Student: A histidine sits in a loop of our target, the bacterial probable addiction module antidote protein, with side chains from both chains of an antibody Fv gathered around it.

The target sequence is: MTTKTRRFDIAAHFETDEDIREFLRLTANSGATSDFIYALNTAVRAKGMTEIAARAGVSRASLYKSLADDGNPRFDTIAKIVEALGCKIIIS

The starting Fv is: VH: QVQLVQSGAEVKKPGASVKVSCKASGYTFTSYFMHWVRQAPGQGLEWIGYINPKNGDPYYNQKFKNRVTMTRDTSTSTAYMELSRLRSEDTAVYYCARRATKDPGGGGVIGIWGQGTTLTVSS VL: DIQMTQSPSSLSASVGDRVTITCKASQSINPYGYTKYNWYQQKPGKAPKLLIYAASTLASGVPSRFSGSGSGTDFTLTISPVQAEDFATYYCQQYTYGIWTFGAGTKLELK

Predicted structure:
């Protein structure tokens, strides 16, 4: 955030699915797991929590809890969310 | 061919409103935000905000938030920007613009701007 | 909000010169590289024309005498060699998925 008075939330400003995929890819390259969880939360809020929960086969409450700041989601949950966002996990 | 074609020049008195149109063609209108930018005579470019044409939700620069309304009509692929309670300092060229993307017919990135609509506010 | 400080505000040059225009963002809100930095050329009475996308990528039809570079908060546009058609006003733009911020512009004039 550029100032202490207001937090910028990029989720409100994603224009296309490709923007969201680019954001996820860039944050995955950061190497920090917590940054990627934050990016998943951001992407899910941009797409819609209800829609992504349905695609991922989880409850909306479970999705919210998994991606919260203090969440520690199982990899199975991460994989379902990534797939629901239209992405693939790749080992390079 | 991707195009943004705007409505013609407007002359208004202080206190009036203006509504500028921007018709898009050559791409899927609902896939990209439509931005509005103005440029007063001899001045730089000033971002006003955008509308998401898929759902109609706008986002405004705080400077304009209380005087601007952005709408769209998906059946005609047309975006609108209305500015109310006009003042002389609102005299400017108003552009609609879409973000730069790869040109589907060519290999390069293109920027997409309307031709501009001149607004003159004078008594 | 991010402010873009563009310098110089005007610049005189001769055909054949190398010119450099700079733009500095007040801060980056882009820890992961998702902010794009574009450059536009504008001639009187015309809409801005995209020159550089994402700091360094030339737009379609733009000659290779234009180049862009930079990252983080500091960005440059270089024109080398300047041609007669390059006398215009140049704007930098920060783009962060939906949010646009422009520099104040640099007028490039014939010396």

How do they meet?

Tutor: All structures and binding outcomes here are computed predictions, with no experimental measurement behind them. Numbering sequentially along each chain, without an antibody scheme, that histidine is target H13. The binder's heavy F33, Y50 and Y59 and light Y97 and I99 surround it. Nearby, heavy R99 pairs with target E15 and D19, while light Y32 and Y34 rest against the target helix bearing F23, L26 and T27. Each variant is compared with the template, the best design so far.

Student: What happens with light I29→P/T96→S? Neither original residue, in CDR-L1 and CDR-L3 respectively, steadily touches the target.

Tutor: Computed binding is about the same, so the template stays. Neither replacement makes a lasting contact, although light Y34 now packs against target D19. Both mutations seem tolerated.

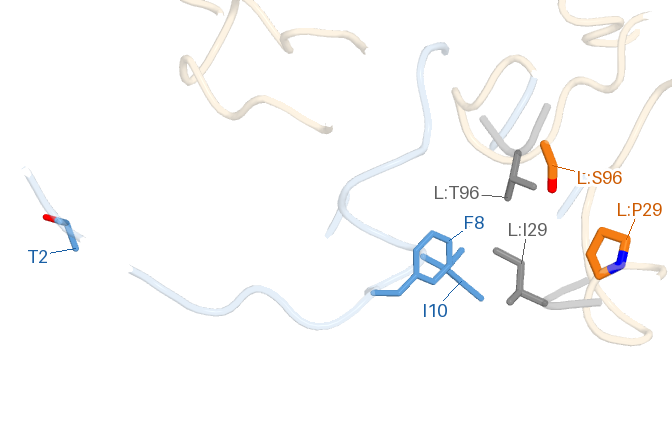
Light I29→P/T96→S is shown with target T2, F8 and I10, with old side chains gray, new ones orange and target residues blue. Here and below, any dashes link polar atoms that lie close in one sampled model; a bond that most other predictions lack is treated as absent in the text.

Student: Heavy F33 in CDR-H1 lies against target H13 and E15 and has a backbone hydrogen bond to E15. What does F33→W do?

Tutor: It is predicted to diminish binding greatly, and is not kept. No reliable bound arrangement emerges. The larger indole may not fit these surroundings as they stand.

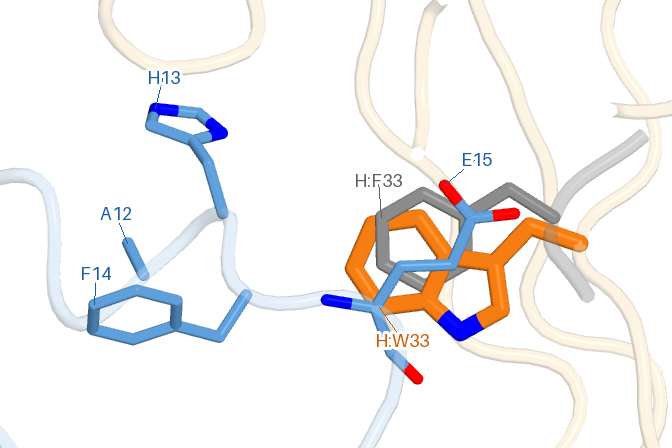
Heavy F33→W is overlaid on the template's pose beside target A12, H13, F14 and E15.

Student: And heavy K102→P/I110→F, at CDR-H3 positions with no steady hold on the target?

Tutor: Computed binding goes down sharply, and the Fv's placement becomes uncertain. Lost direct contacts cannot explain this. Proline restricts the backbone and phenylalanine adds bulk, so either might reshape the loop.

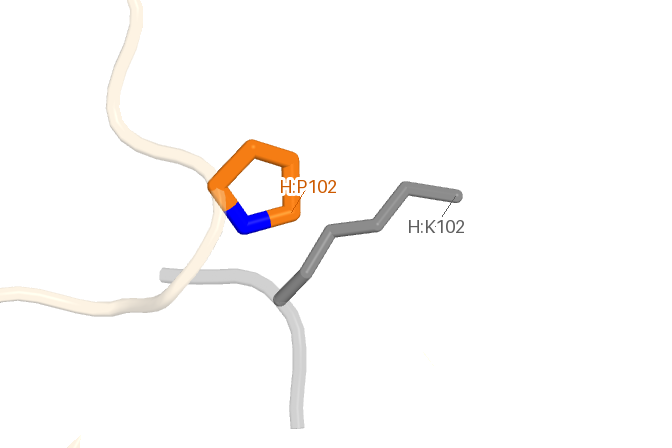
Heavy K102→P is overlaid on the template's pose, with no target residue close enough to draw.

Student: Heavy Y59 in CDR-H2 packs against target H13. How does Y59→L fare?

Tutor: It is inferior by the score. The complex is too uncertain for reading new contacts, but a branched leucine may be a poor substitute for a flat ring against histidine.

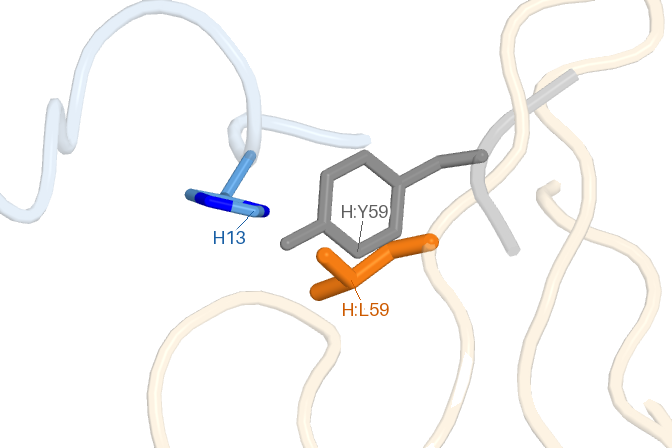
Heavy Y59→L is shown with target H13.

Student: What about light I29→E/I99→V? Light I29 has no stable contact, while I99 in CDR-L3 touches target F8 and H13.

Tutor: Computed binding holds roughly level, and the starting design remains the template. The glutamate finds no partner, the shorter valine loses the isoleucine's contacts, and light Y95 gains a hydrogen bond to target D19. Either that packing matters little or the new bond compensates.

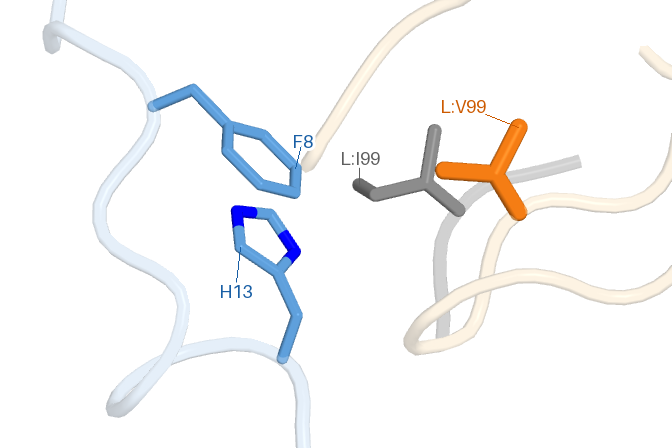
Light I99→V is shown with target F8 and H13.

Student: Heavy Y50 in CDR-H2 hydrogen-bonds to target H13, and light T96 has no regular partner. What comes of heavy Y50→R/light T96→Y?

Tutor: Computed binding goes up, and this variant becomes the template. Heavy R50 keeps a bond to H13 and adds one to the backbone of target A12. Light Y96 reaches target F8, offering aromatic packing that threonine cannot. Either mutation could account for the gain.

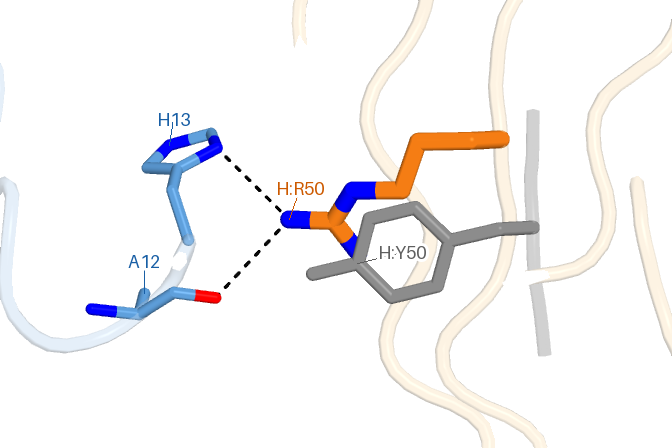
Heavy Y50→R is shown with target A12 and H13.

Student: Heavy Y59 still rests on target H13 in this template. What does Y59→L do here?

Tutor: It is again predicted to diminish binding, so tyrosine stays. This time leucine visibly packs against H13, which suggests that merely touching the histidine is not enough. The tyrosine's ring or hydroxyl probably offers something more.

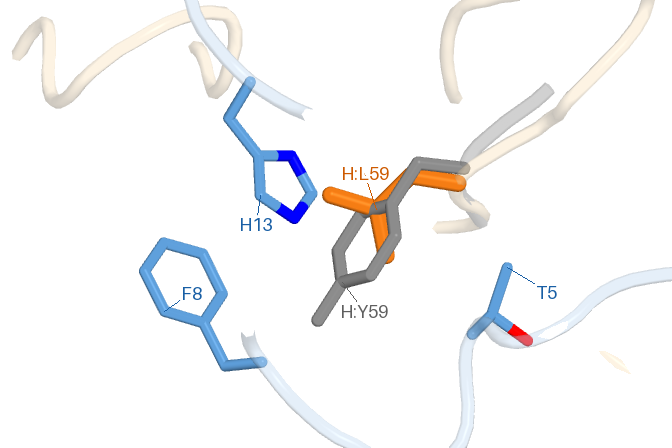
Heavy Y59→L is shown with target T5, F8 and H13.

Student: In CDR-H3, heavy K102 grazes target E18, and heavy G107 makes no consistent contact. What of K102→L/G107→R?

Tutor: The variant is inferior by the score. Neither new side chain engages the target, though light Y34 gains packing and a hydrogen bond with target D19. Removing a positive charge near E18 or a flexible glycine could be the cost, but the contacts do not settle it.

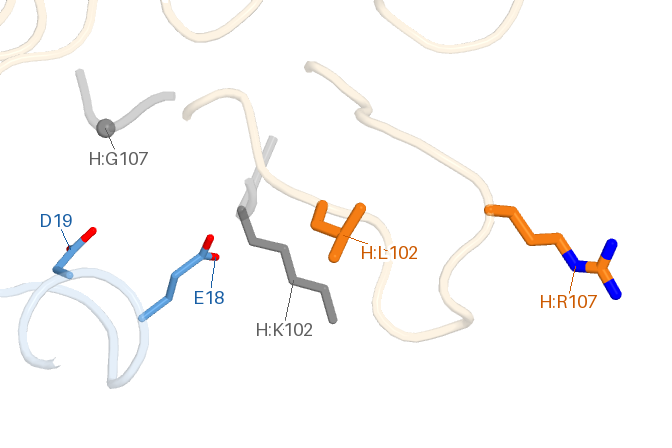
Heavy K102→L/G107→R is shown with target E18 and D19.

Student: Heavy R99, also in CDR-H3, packs against target E15 and forms salt bridges with E15 and D19. How does R99→H compare?

Tutor: Computed binding goes down steeply, leaving no trustworthy model of the complex. Histidine is shorter and mostly neutral, so it probably cannot bridge these carboxylates as arginine's charged guanidinium group does.

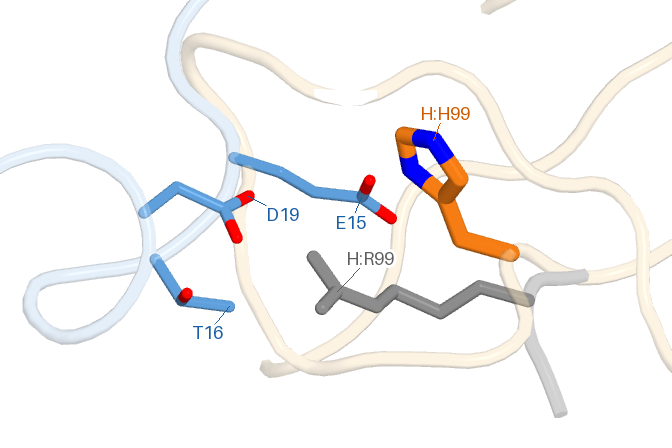
Heavy R99→H is overlaid on the template's pose beside target E15, T16 and D19.

Student: And heavy Y32→F in CDR-H1, where the tyrosine now just brushes target E15?

Tutor: Predicted binding hardly moves, and the template is unchanged. Phenylalanine brushes E15 too, so the hydroxyl appears dispensable. Elsewhere, light Y97 gains packing against target H13, while heavy F33 loses its contact with target F14.

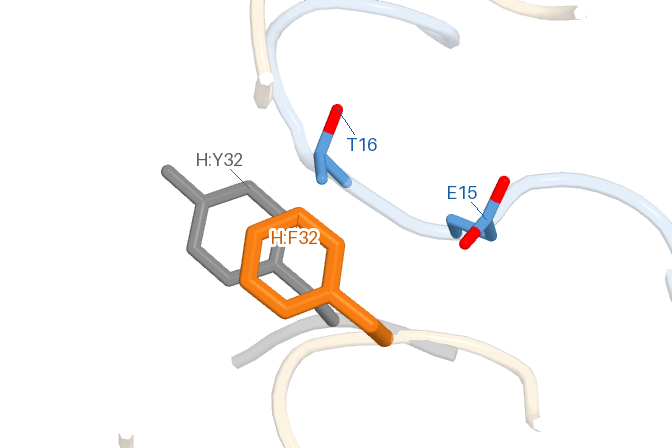
Heavy Y32→F is shown with target E15 and T16.

Student: Heavy S31 in CDR-H1 lightly touches target E15 and T16, and heavy R99 bridges E15 and D19. What follows from S31→D/R99→G?

Tutor: This pair is far inferior by the score, with no dependable placement on the target. Glycine cannot make the salt bridges, and aspartate brings negative charge toward an acidic patch. Both could contribute.

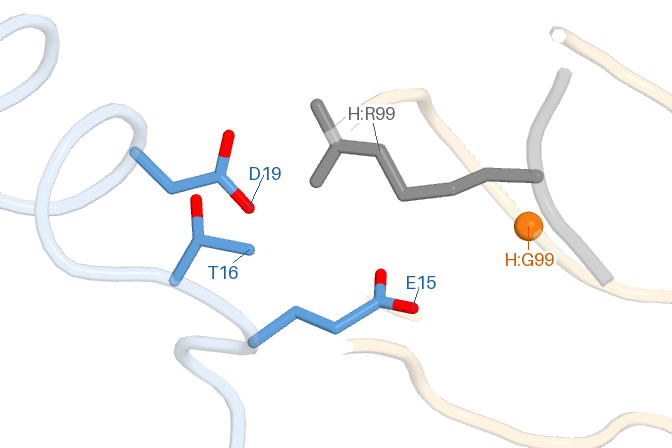
Heavy R99→G is overlaid on the template's pose beside target E15, T16 and D19.

Student: What about heavy R99→G/light Y37→L? The arginine has those same partners, and light Y37 in CDR-L1 has no steady target contact.

Tutor: It is predicted to diminish binding severely, and the binding mode is unresolved. The missing arginine is the common suspect, although light Y37 might help support its own loop.

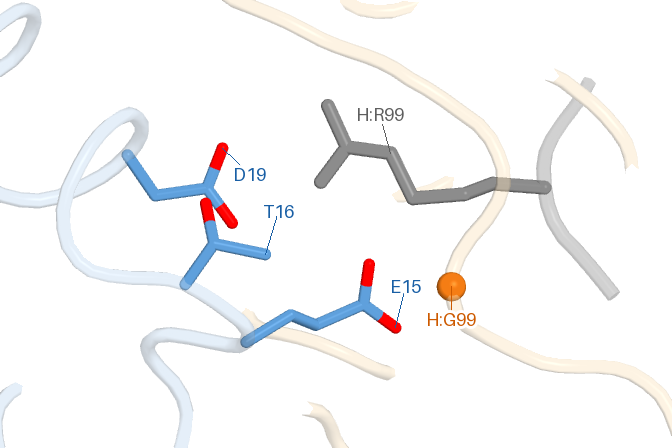
Heavy R99→G is shown with target E15, T16 and D19.

Student: Heavy D57 in CDR-H2 skims target A12, and heavy P104 in CDR-H3 skims target E22. How does D57→F/P104→K do?

Tutor: Computed binding goes down. Neither replacement holds a contact, so lysine forms no salt bridge with E22, although light Y97 picks up target H13. Losing proline's rigidity or exposing a hydrophobic ring may be responsible.

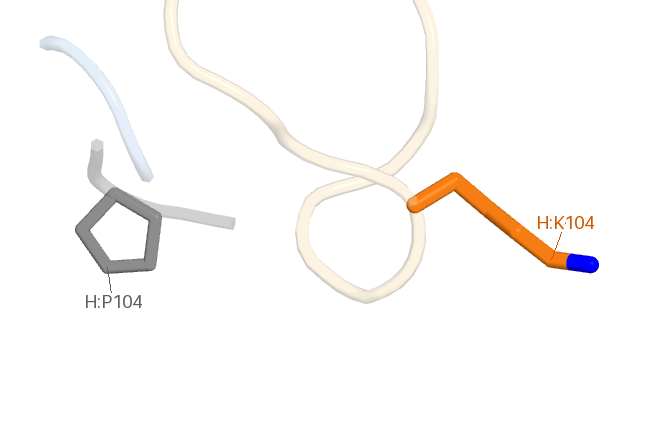
Heavy P104→K is shown with the template overlaid on the variant's pose and no target residue close enough to draw.

Student: Light Y97 in CDR-L3 nestles among target I10, F14 and F23. What happens with heavy R99→T/light Y97→F, which also replaces the partner of target E15 and D19?

Tutor: Computed binding goes down a long way, and no clear pose forms. Phenylalanine preserves the ring, whereas threonine has neither arginine's reach nor its charge. The heavy mutation is the likelier cause, but the light one is not tested alone.

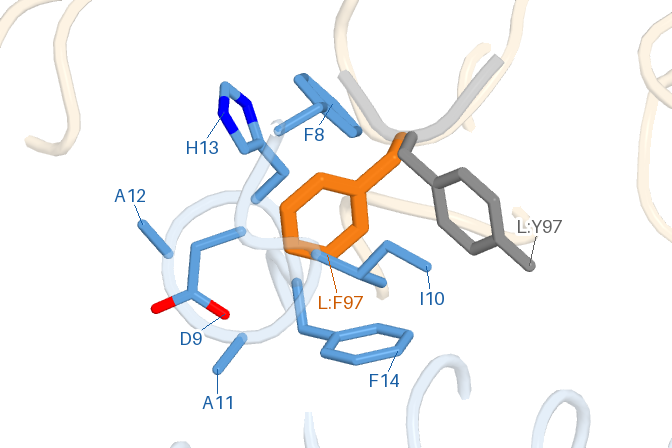
Light Y97→F is overlaid on the template's pose beside the target stretch from F8 to F14.

Student: And heavy F33→W/P53→T? Heavy F33 covers target H13, F14 and E15, with its backbone bond to E15, while heavy P53 in CDR-H2 makes no lasting contact.

Tutor: The pair is predicted to boost binding and joins the template. Tryptophan keeps all of phenylalanine's contacts, threonine stays off the target, and heavy G105 gains a backbone hydrogen bond to target D19. Since tryptophan alone fares badly in the starting design, context seems decisive. Replacing proline may make room for the indole, but heavy R50 and light Y96 also differ from that earlier setting.

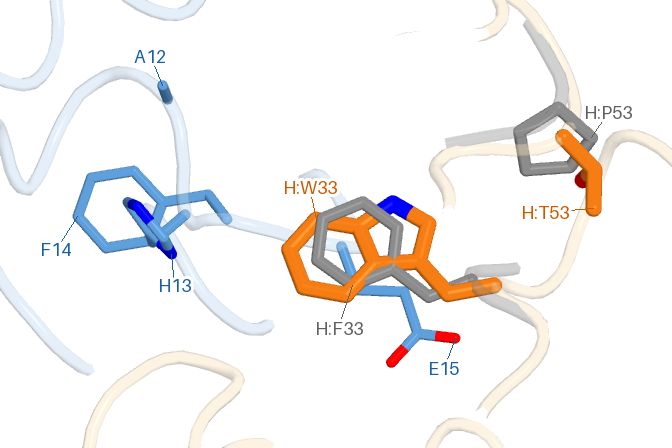
Heavy F33→W/P53→T is shown with target A12, H13, F14 and E15.

Student: Light Y34 in CDR-L1 lies against target F23 and L26 and hydrogen-bonds to T27, while heavy R99 retains both salt bridges. What does heavy R99→F/light Y34→L give?

Tutor: A variant far inferior by the score, whose contacts cannot be assigned reliably. Phenylalanine offers the acids bulk without charge, and leucine lacks both the ring and the hydroxyl that meet the helix. Their effects cannot be separated, but every variant lacking heavy R99 shows a large predicted loss.

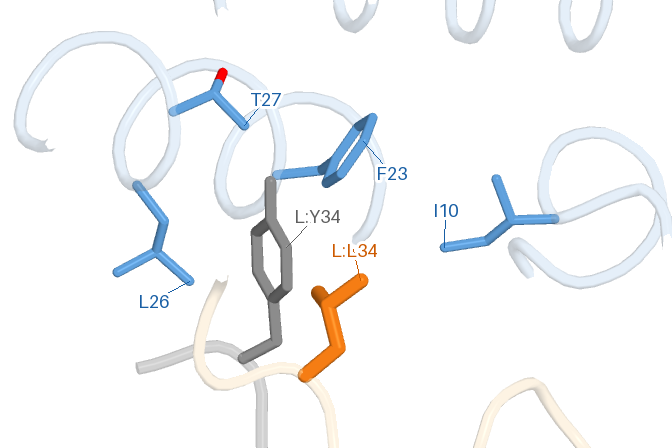
Light Y34→L is shown with target I10, F23, L26 and T27.

Student: Heavy R50 hydrogen-bonds to target H13 and the backbone of A12. What about R50→Y, which restores the starting residue?

Tutor: It is superior by the score and becomes the template. Tyrosine keeps the H13 bond but lacks the one to A12, and light Y97 loses a backbone hydrogen bond to H13, so the contacts do not explain the gain. Perhaps a ring fits better alongside heavy W33. The result also hints that light Y96 drives the earlier paired improvement, though the background has changed.

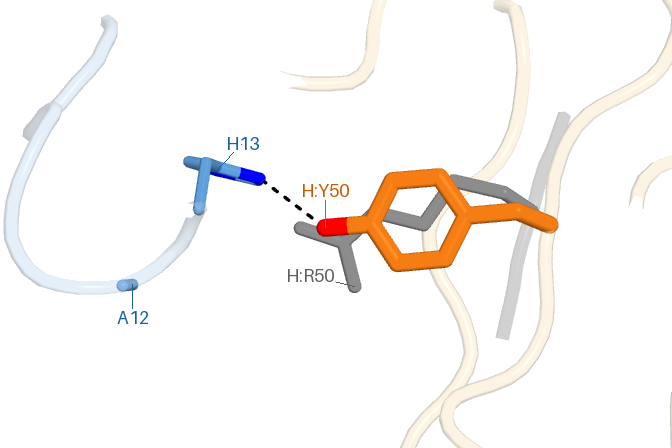
Heavy R50→Y is shown with target A12 and H13.

Student: Which design is best overall?

Tutor: This template, which carries heavy F33→W/P53→T and light T96→Y. It is far superior to the start by the score, and its interface is predicted with moderate confidence.

Its sequence is: VH: QVQLVQSGAEVKKPGASVKVSCKASGYTFTSYWMHWVRQAPGQGLEWIGYINTKNGDPYYNQKFKNRVTMTRDTSTSTAYMELSRLRSEDTAVYYCARRATKDPGGGGVIGIWGQGTTLTVSS VL: DIQMTQSPSSLSASVGDRVTITCKASQSINPYGYTKYNWYQQKPGKAPKLLIYAASTLASGVPSRFSGSGSGTDFTLTISPVQAEDFATYYCQQYYYGIWTFGAGTKLELK

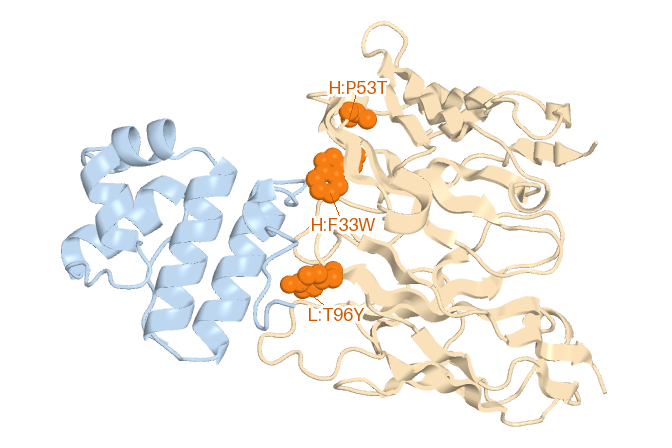
The whole final complex is shown with the target pale blue, the binder pale orange and side chains that differ from the start as orange spheres.

Student: What does this target want from a binder?

Tutor: The predictions favor a long, positive side chain facing target E15 and D19, supplied by heavy R99, with aromatic residues over much of the remaining site. Around target H13, they favor a hydrogen-bonding tyrosine at heavy 50, a packing tyrosine at heavy 59, and tryptophan at heavy 33 in the company of heavy T53 and light Y96. Light Y96 and Y97 together cover the target's hydrophobic F8, I10, F14 and F23. On the helical surface, light Y34 and Y32 combine ring packing with hydrogen bonds to target T27 and D35 respectively.

They argue against replacing heavy R99, putting leucine at heavy 59, or assuming that CDR-H3 positions with little contact are free to change. Light I29 and I99 and the hydroxyl of heavy Y32 appear more forgiving. An extra hydrogen bond need not raise computed binding, and a large side chain is best judged together with its neighbors.